An arginine stands out at this site on the Toprim domain of the recombination protein RecR from Acidothermus cellulolyticus. It projects from a helix, offering charge and hydrogen bonds beside a patch of leucines. All structures and binding effects described here were computed, and none was measured.

Target sequence: TVLCVVEEPKDVVAIEKTREFHGRYHVLGGAISPIDGIGPDDLRIRELLQRLADGTVKELILATDPNLEGEATATYLARLVKPLGVRVTRLASGLP

Starting minibinder, 89 residues: MRIKLKTGQIINMKITVEKRKKDGKTYYVLIFTTKYGSEELPFASKKEAREQARDYWSALLGNLKSPEAKRTFNRIMKTFEEALKKAEQ

Predicted starting complex, target first:
Amino acid sequence: TVLCVVEEPKDVVAIEKTREFHGRYHVLGGAISPIDGIGPDDLRIRELLQRLADGTVKELILATDPNLEGEATATYLARLVKPLGVRVTRLASGLP
Amino acid sequence: MRIKLKTGQIINMKITVEKRKKDGKTYYVLIFTTKYGSEELPFASKKEAREQARDYWSALLGNLKSPEAKRTFNRIMKTFEEALKKAEQ
Repeated sequence: TVLCVVEEPKDVVAIEKTREFHGRYHVLGGAISPIDGIGPDDLRIRELLQRLADGTVKELILATDPNLEGEATATYLARLVKPLGVRVTRLASGLP
Repeated sequence: MRIKLKTGQIINMKITVEKRKKDGKTYYVLIFTTKYGSEELPFASKKEAREQARDYWSALLGNLKSPEAKRTFNRIMKTFEEALKKAEQ
């Protein structure tokens, strides 16, 4: 099963309109922003980890926005998830 | 140390903590090492690192609903606290 992580509910609609993705979604409710004082505890990351611990997710797609906050969020999540053996793919990371 | 996840998956994980300094400020790095690789998580304070560690492991161990999960969580947190104490030395 593939789980796609997005920042906001509207992102789900945008991805569904492509009709190219048929997995499930996890909505974080924002992005890590040091300037705005938004940290990991302000996002639904605990809930994400609980979903991963159920063992049904084999791949996590990090589809946060292609900006500084979205990349910081994706980097943080990858660090949490990769030690668990889940395949991690960054959707909007056009640069290596 | 061997960690049994909710699914029955066993992960052999090494947990270490490093105290580092950047721009005159001390911070802590939690390092997880498994056969899948090694990842680092930086924290500004011991309090922040401790709270994040609790959230991370309790979530992965099914919110500690079983006696086995609780025992595993306690072992992990003891190892984490020992690593944190060692990093202060």

In the starting model, the binder's first helix lay against that arginine, Arg46, and the target's Leu49, Leu80 and Leu84. The binder's strands covered the target helix running from Tyr76 to Leu84.

## Round 1: position 6

The first mutation changed binder lysine 6 to arginine, in a loop where the lysine formed a salt bridge with target Asp54. The variant was predicted to bind worse than the start and could not be placed reliably on the target. Positive charge alone was apparently not enough here.

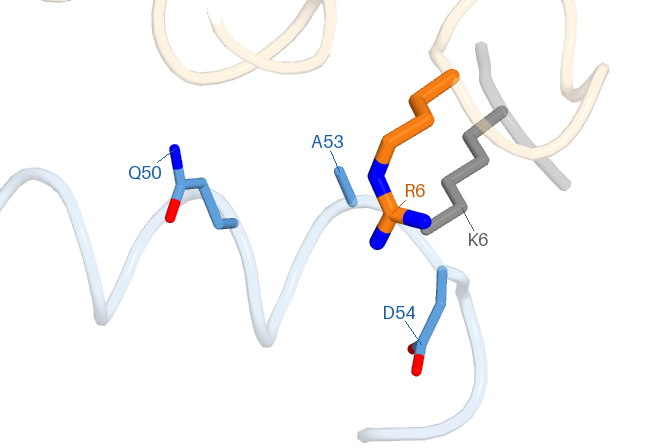
Lysine 6 to arginine, with the old side chain in gray, the new one in orange and target Gln50, Ala53 and Asp54 in blue. Here and below, any dashes link polar atoms that lie close in one sampled model; some don't hold up in repeat predictions, and the text doesn't count them.

## Round 2: position 40

On the binder's fourth strand, glutamate 40 to valine replaced a residue that only grazed target Arg79. The change was computed to be unfavorable, and the binding geometry became uncertain. So marginal a contact does little to explain the loss.

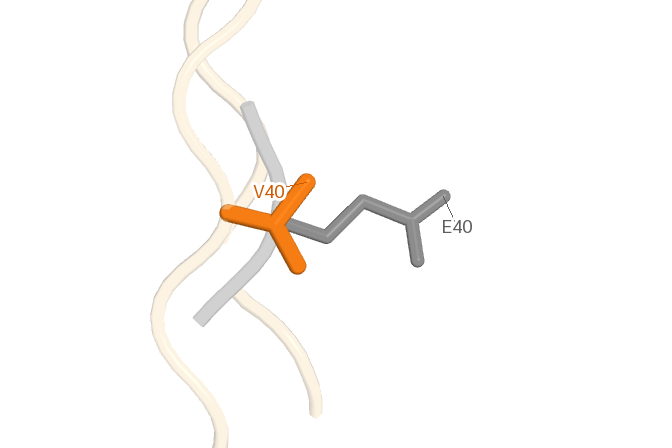
Glutamate 40 to valine, overlaid on the earlier pose, with no target residue near enough to draw.

## Round 3: position 60

Leucine 60 to methionine altered a residue of the binder's first helix that rested against target Leu49 and Leu84. The modelled interface deteriorated, leaving no dependable arrangement to inspect. Branched leucine may fit between those side chains better than flexible methionine.

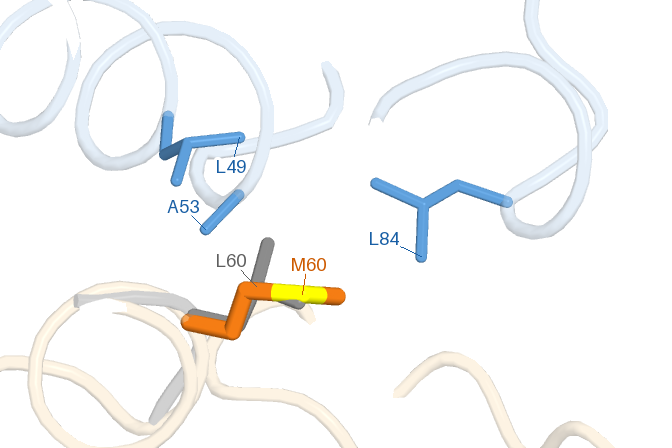
Leucine 60 to methionine, overlaid on the earlier pose beside target Leu49, Ala53 and Leu84.

## Round 4: position 54

In the same binder helix, arginine 54 to aspartate reversed the charge of a residue with no lasting target contact. Predicted binding was about the same, and the mutation was not kept. The aspartate found no steady partner either, which probably explains the tolerance.

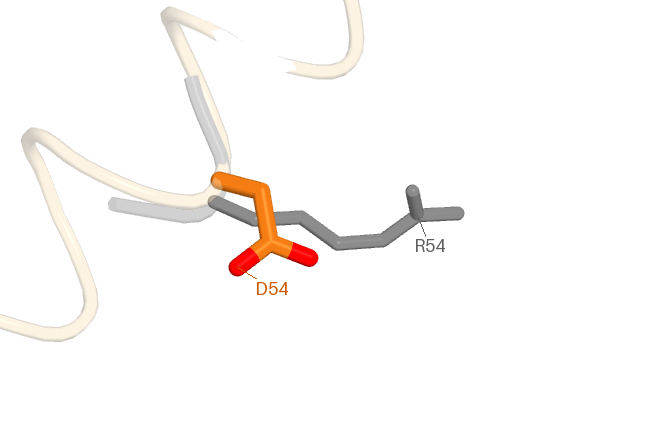
Arginine 54 to aspartate, with no target residue within drawing range.

## Round 5: positions 6 and 59

This round paired lysine 6 to tyrosine with alanine 59 to threonine. The binder's lysine had bridged to target Asp54, while its helical alanine sat against target Arg46 and Leu49. The pair was computed to be unfavorable and gave no trustworthy pose. Lost charge or crowding by threonine could have been responsible, but the effects were not separated.

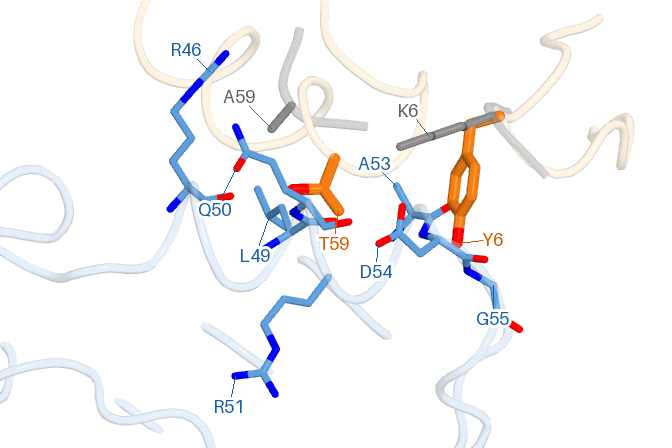
Lysine 6 to tyrosine and alanine 59 to threonine, overlaid on the earlier pose near target residues including Arg46, Leu49 and Asp54.

## Round 6: position 54

Arginine 54 to glutamate put a longer acid at the binder helix position that lacked a steady target partner. The modelled interface was essentially unchanged, so the start remained the best design so far. Glutamate also made no persistent contact, suggesting that charge mattered little here.

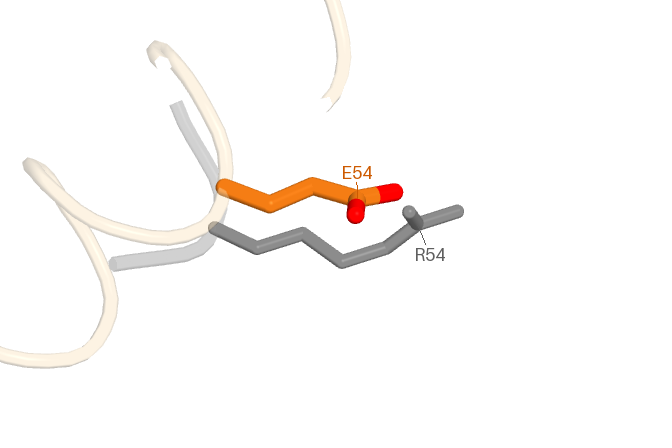
Arginine 54 to glutamate, with no target residue close enough to show.

## Round 7: position 39

Glutamate 39 to glutamine neutralized a residue on the binder's fourth strand that lay against target Arg79, Lys82 and Pro83. This design was predicted to bind worse, and its placement was uncertain. Since glutamine is similar in size, the acid's attraction to the two basic neighbors may have mattered, even without a defined salt bridge.

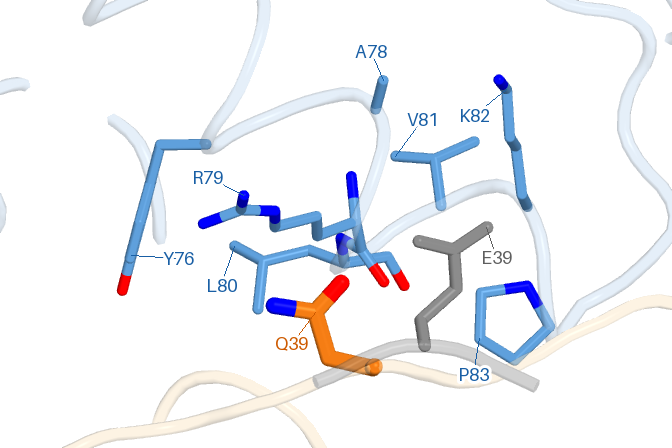
Glutamate 39 to glutamine, overlaid on the earlier pose near target residues including Arg79, Lys82 and Pro83.

## Round 8: position 60

Leucine 60 to tryptophan introduced a large ring system where the binder helix met target Leu49 and Leu84. The modelled interface deteriorated. No convincing pose emerged, but tryptophan was plausibly too bulky for a space that suited leucine.

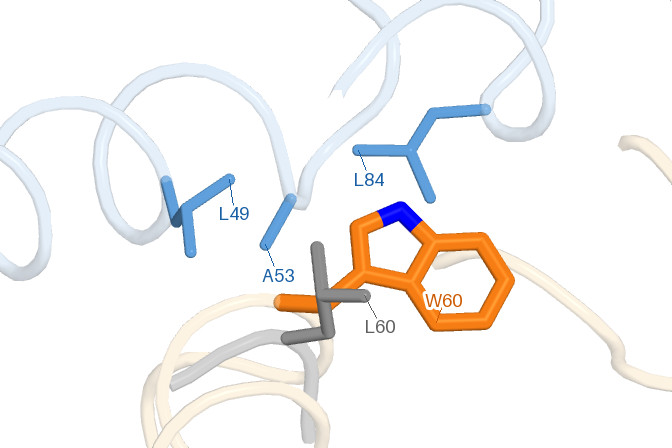
Leucine 60 to tryptophan, with target Leu49, Ala53 and Leu84.

## Round 9: position 34

On the binder's third strand came threonine 34 to valine. The threonine had touched target Pro83 and hydrogen-bonded to its backbone. The mutation was computed to be unfavorable, with the complex poorly defined. Valine keeps threonine's shape but lacks its hydroxyl, so losing the hydrogen bond was a likely cost in this design.

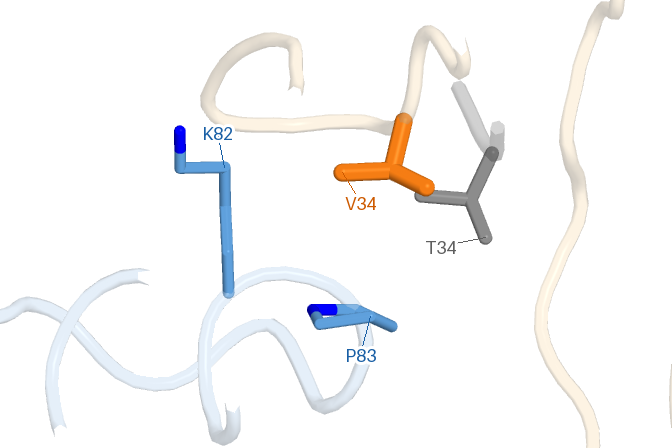
Threonine 34 to valine, beside target Lys82 and Pro83.

## Round 10: position 52

Glutamine 52 to phenylalanine replaced a residue of the binder's first helix that hydrogen-bonded to target Tyr76. The variant was predicted to bind far better and became the best design so far. The new ring settled against target Leu80. Burying that nonpolar surface probably repaid more than the lost hydrogen bond, for which water would have competed.

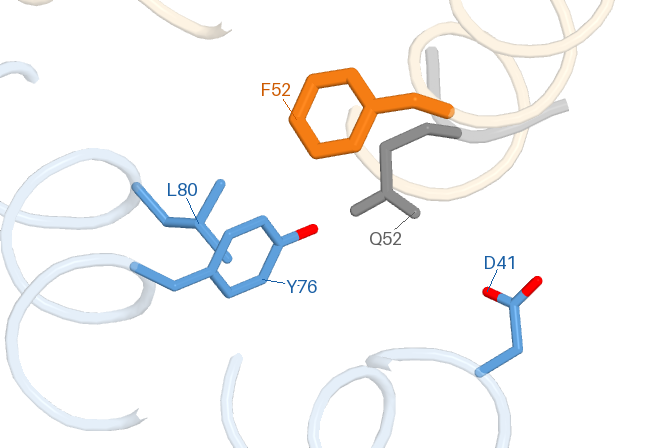
Glutamine 52 to phenylalanine, with target Asp41, Tyr76 and Leu80.

## Round 11: position 55

With binder Phe52 carried forward, the next mutation was aspartate 55 to glutamate. This helical aspartate had a backbone hydrogen bond with target Arg46 and sat near the like charge of target Asp41. Predicted binding held about level, and aspartate was retained. Glutamate kept the hydrogen bond and formed a salt bridge with Arg46, a contact that brought no clear net gain.

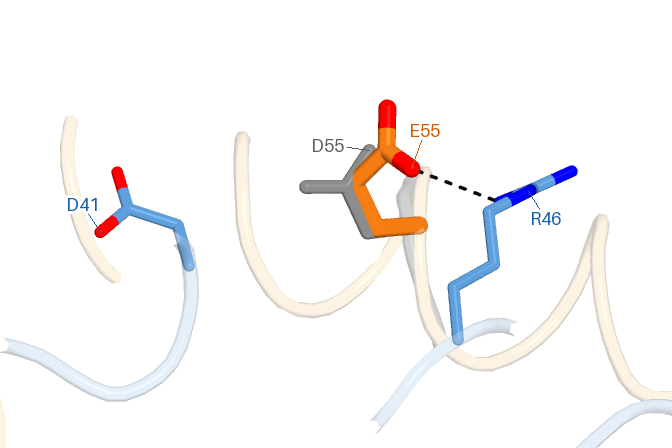
Aspartate 55 to glutamate, near target Asp41 and Arg46.

## Round 12: position 55

Aspartate 55 to leucine removed the binder's charge beside target Asp41 and Arg46. The modelled interface deteriorated sharply. Leucine leaned on Arg46, but the backbone hydrogen bond disappeared, as did the contact between binder Ala59 and that arginine. Given the tolerance for glutamate, an acid here probably helped hold Arg46 in place.

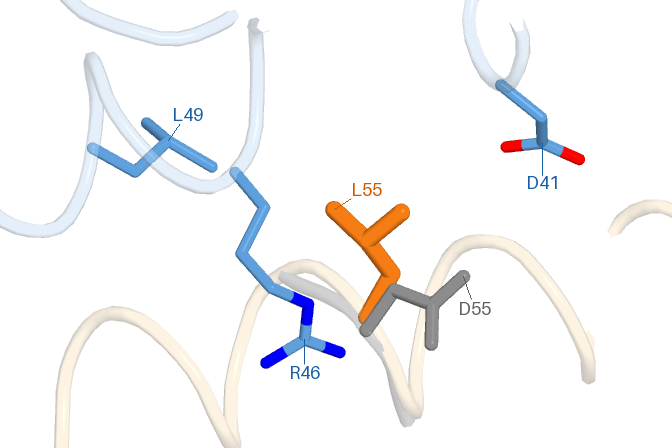
Aspartate 55 to leucine, with target Asp41, Arg46 and Leu49.

## Round 13: position 60

Leucine 60 to phenylalanine again changed the binder's helical contact with target Leu49 and Leu84. It was computed to be strongly unfavorable. The ring touched target Ala53 and Leu84 but left Leu49. Binder Leu41 lost target Tyr76, and binder Lys6 touched target Asp54 without its salt bridge. The ring may have shifted the binder, and all the replacements at this position pointed to a need for leucine's shape.

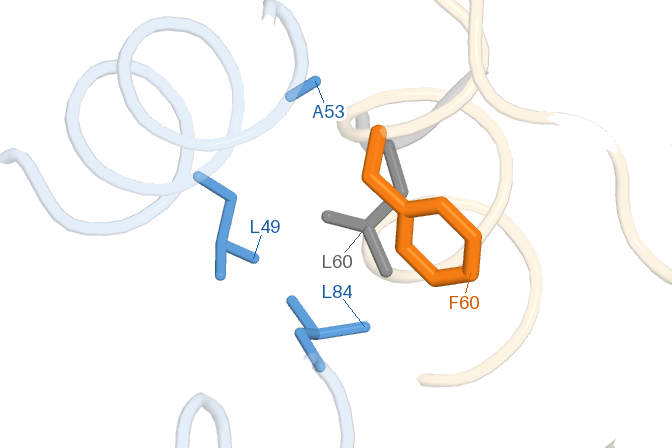
Leucine 60 to phenylalanine, beside target Leu49, Ala53 and Leu84.

## Round 14: positions 11 and 56

Isoleucine 11 to methionine, on the binder's second strand, came with tyrosine 56 to leucine in its first helix. The isoleucine had touched target Leu84; the tyrosine had covered target Leu49 and Leu80 and hydrogen-bonded to the Leu80 backbone. The variant was predicted to bind far worse and had no reliable placement. Leucine lacks tyrosine's reach and hydroxyl, a plausible cause, though methionine may have contributed.

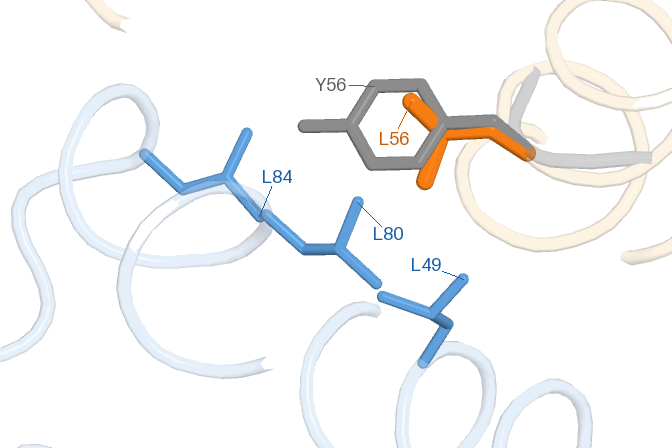
Tyrosine 56 to leucine, overlaid on the earlier pose with target Leu49, Leu80 and Leu84.

## Round 15: positions 36 and 56

Tyrosine 36 to phenylalanine was combined with tyrosine 56 to arginine. In a binder loop, Tyr36 had rested on target Pro83, Leu84 and Gly85, while Tyr56 met target Leu49 and Leu80. The modelled interface deteriorated greatly, and its geometry was unresolved. Placing a charge among leucines was probably costly, although neither mutation was tested alone.

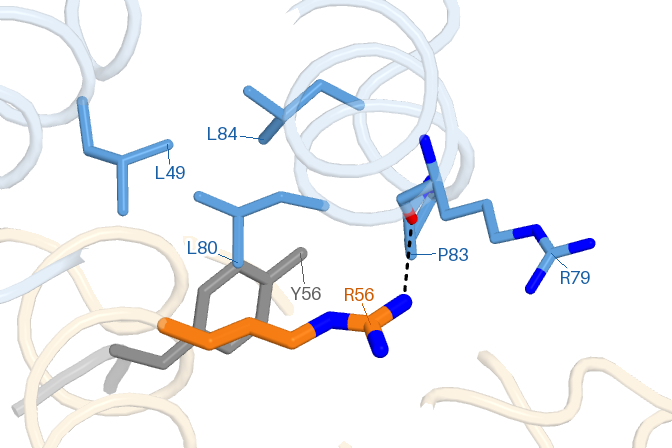
Tyrosine 56 to arginine, with target Leu49, Arg79, Leu80, Pro83 and Leu84.

## Round 16: position 39

Glutamate 39 to alanine shortened the binder strand residue that spanned target Arg79, Lys82 and Pro83. Far worse binding was predicted. Alanine reached only Pro83. Together with the glutamine result, this suggested that both length and negative charge were useful.

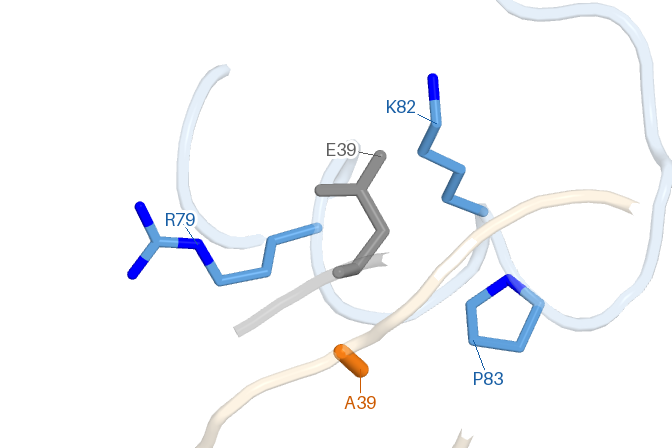
Glutamate 39 to alanine, beside target Arg79, Lys82 and Pro83.

## Round 17: positions 36 and 51

Tyrosine 36 to serine accompanied glutamate 51 to lysine. The binder's loop tyrosine had covered target Pro83, Leu84 and Gly85, whereas its helical glutamate had no steady target partner. The pair was computed to be favorable, and both mutations joined the best design so far.

Binder Lys51 formed a salt bridge with target Asp41, and Ser36 merely brushed target Lys82. Two links were lost: the salt bridge from binder Lys6 to target Asp54, and the hydrogen bond from binder Thr34 to target Pro83. The new charge pair may have outweighed these losses, but the gain cannot be assigned to either mutation alone.

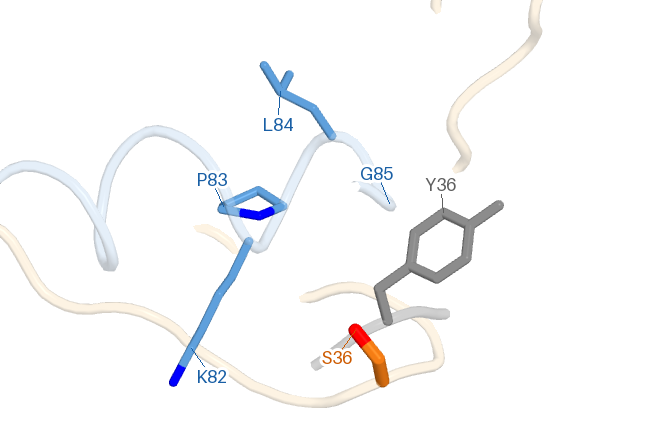
Tyrosine 36 to serine, with target Lys82, Pro83, Leu84 and Gly85.

## Round 18: position 7

Threonine 7 to glycine removed a binder loop side chain that lay against target Asp54 and Gly55. The modelled interface improved, and the mutation was kept. Glycine only skimmed target Ala53 and Asp54, but binder Leu5 and Leu60 gained contact with Ala53, and binder Gln9 with target Gly55. A smaller, more flexible residue may have let its neighbors approach.

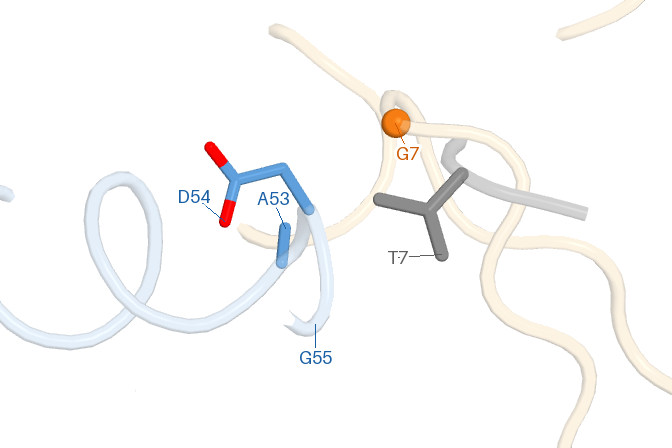
Threonine 7 to glycine, near target Ala53, Asp54 and Gly55.

## What the target wants from a binder

The best design overall came from round 18 and was predicted to bind far better than the start, with a confidently modelled interface. It carried threonine 7 to glycine, tyrosine 36 to serine, glutamate 51 to lysine and glutamine 52 to phenylalanine.

Final sequence: MRIKLKGGQIINMKITVEKRKKDGKTYYVLIFTTKSGSEELPFASKKEARKFARDYWSALLGNLKSPEAKRTFNRIMKTFEEALKKAEQ

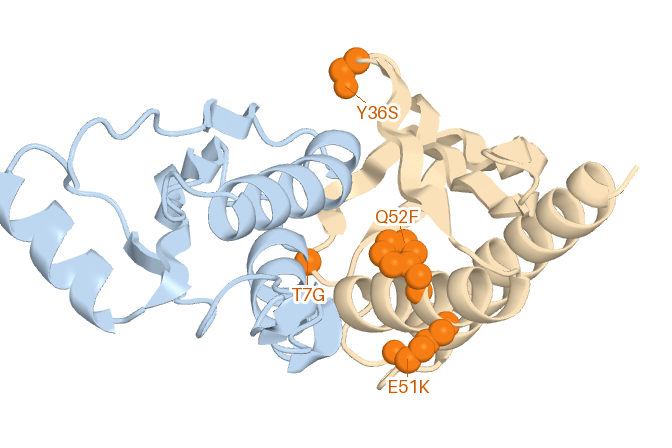
The final complex, with the target in pale blue, the binder in pale orange and side chains that differ from the start as orange spheres.

The predictions favor a nonpolar helix face over the target's leucines: phenylalanine at binder position 52 against Leu80, tyrosine at 56 across Leu49 and Leu80, and leucine at 60 between Leu49, Ala53 and Leu84. On the binder's strands, Leu5, Ile11, Met13, Phe32, Thr34 and Leu41 extended this cover, notably around target Pro83.

Around that core, they favor an acid at binder position 55 beside target Arg46, which also touched binder Ala59 and hydrogen-bonded with binder Ser58 and Asn63. Glutamate suits binder position 39, next to target Arg79 and Lys82, and glycine suits loop position 7. Lysine at 51, facing target Asp41, was supported only together with serine at 36.

The binder changes to avoid, by these predictions, are methionine or aromatic rings at 60 and loss of the acid at 39 or 55. Replacing Tyr56 looked risky, though it was always tested with a second mutation. Arginine at 6 and valine at 34 or 40 were also computed to be unfavorable in the starting design.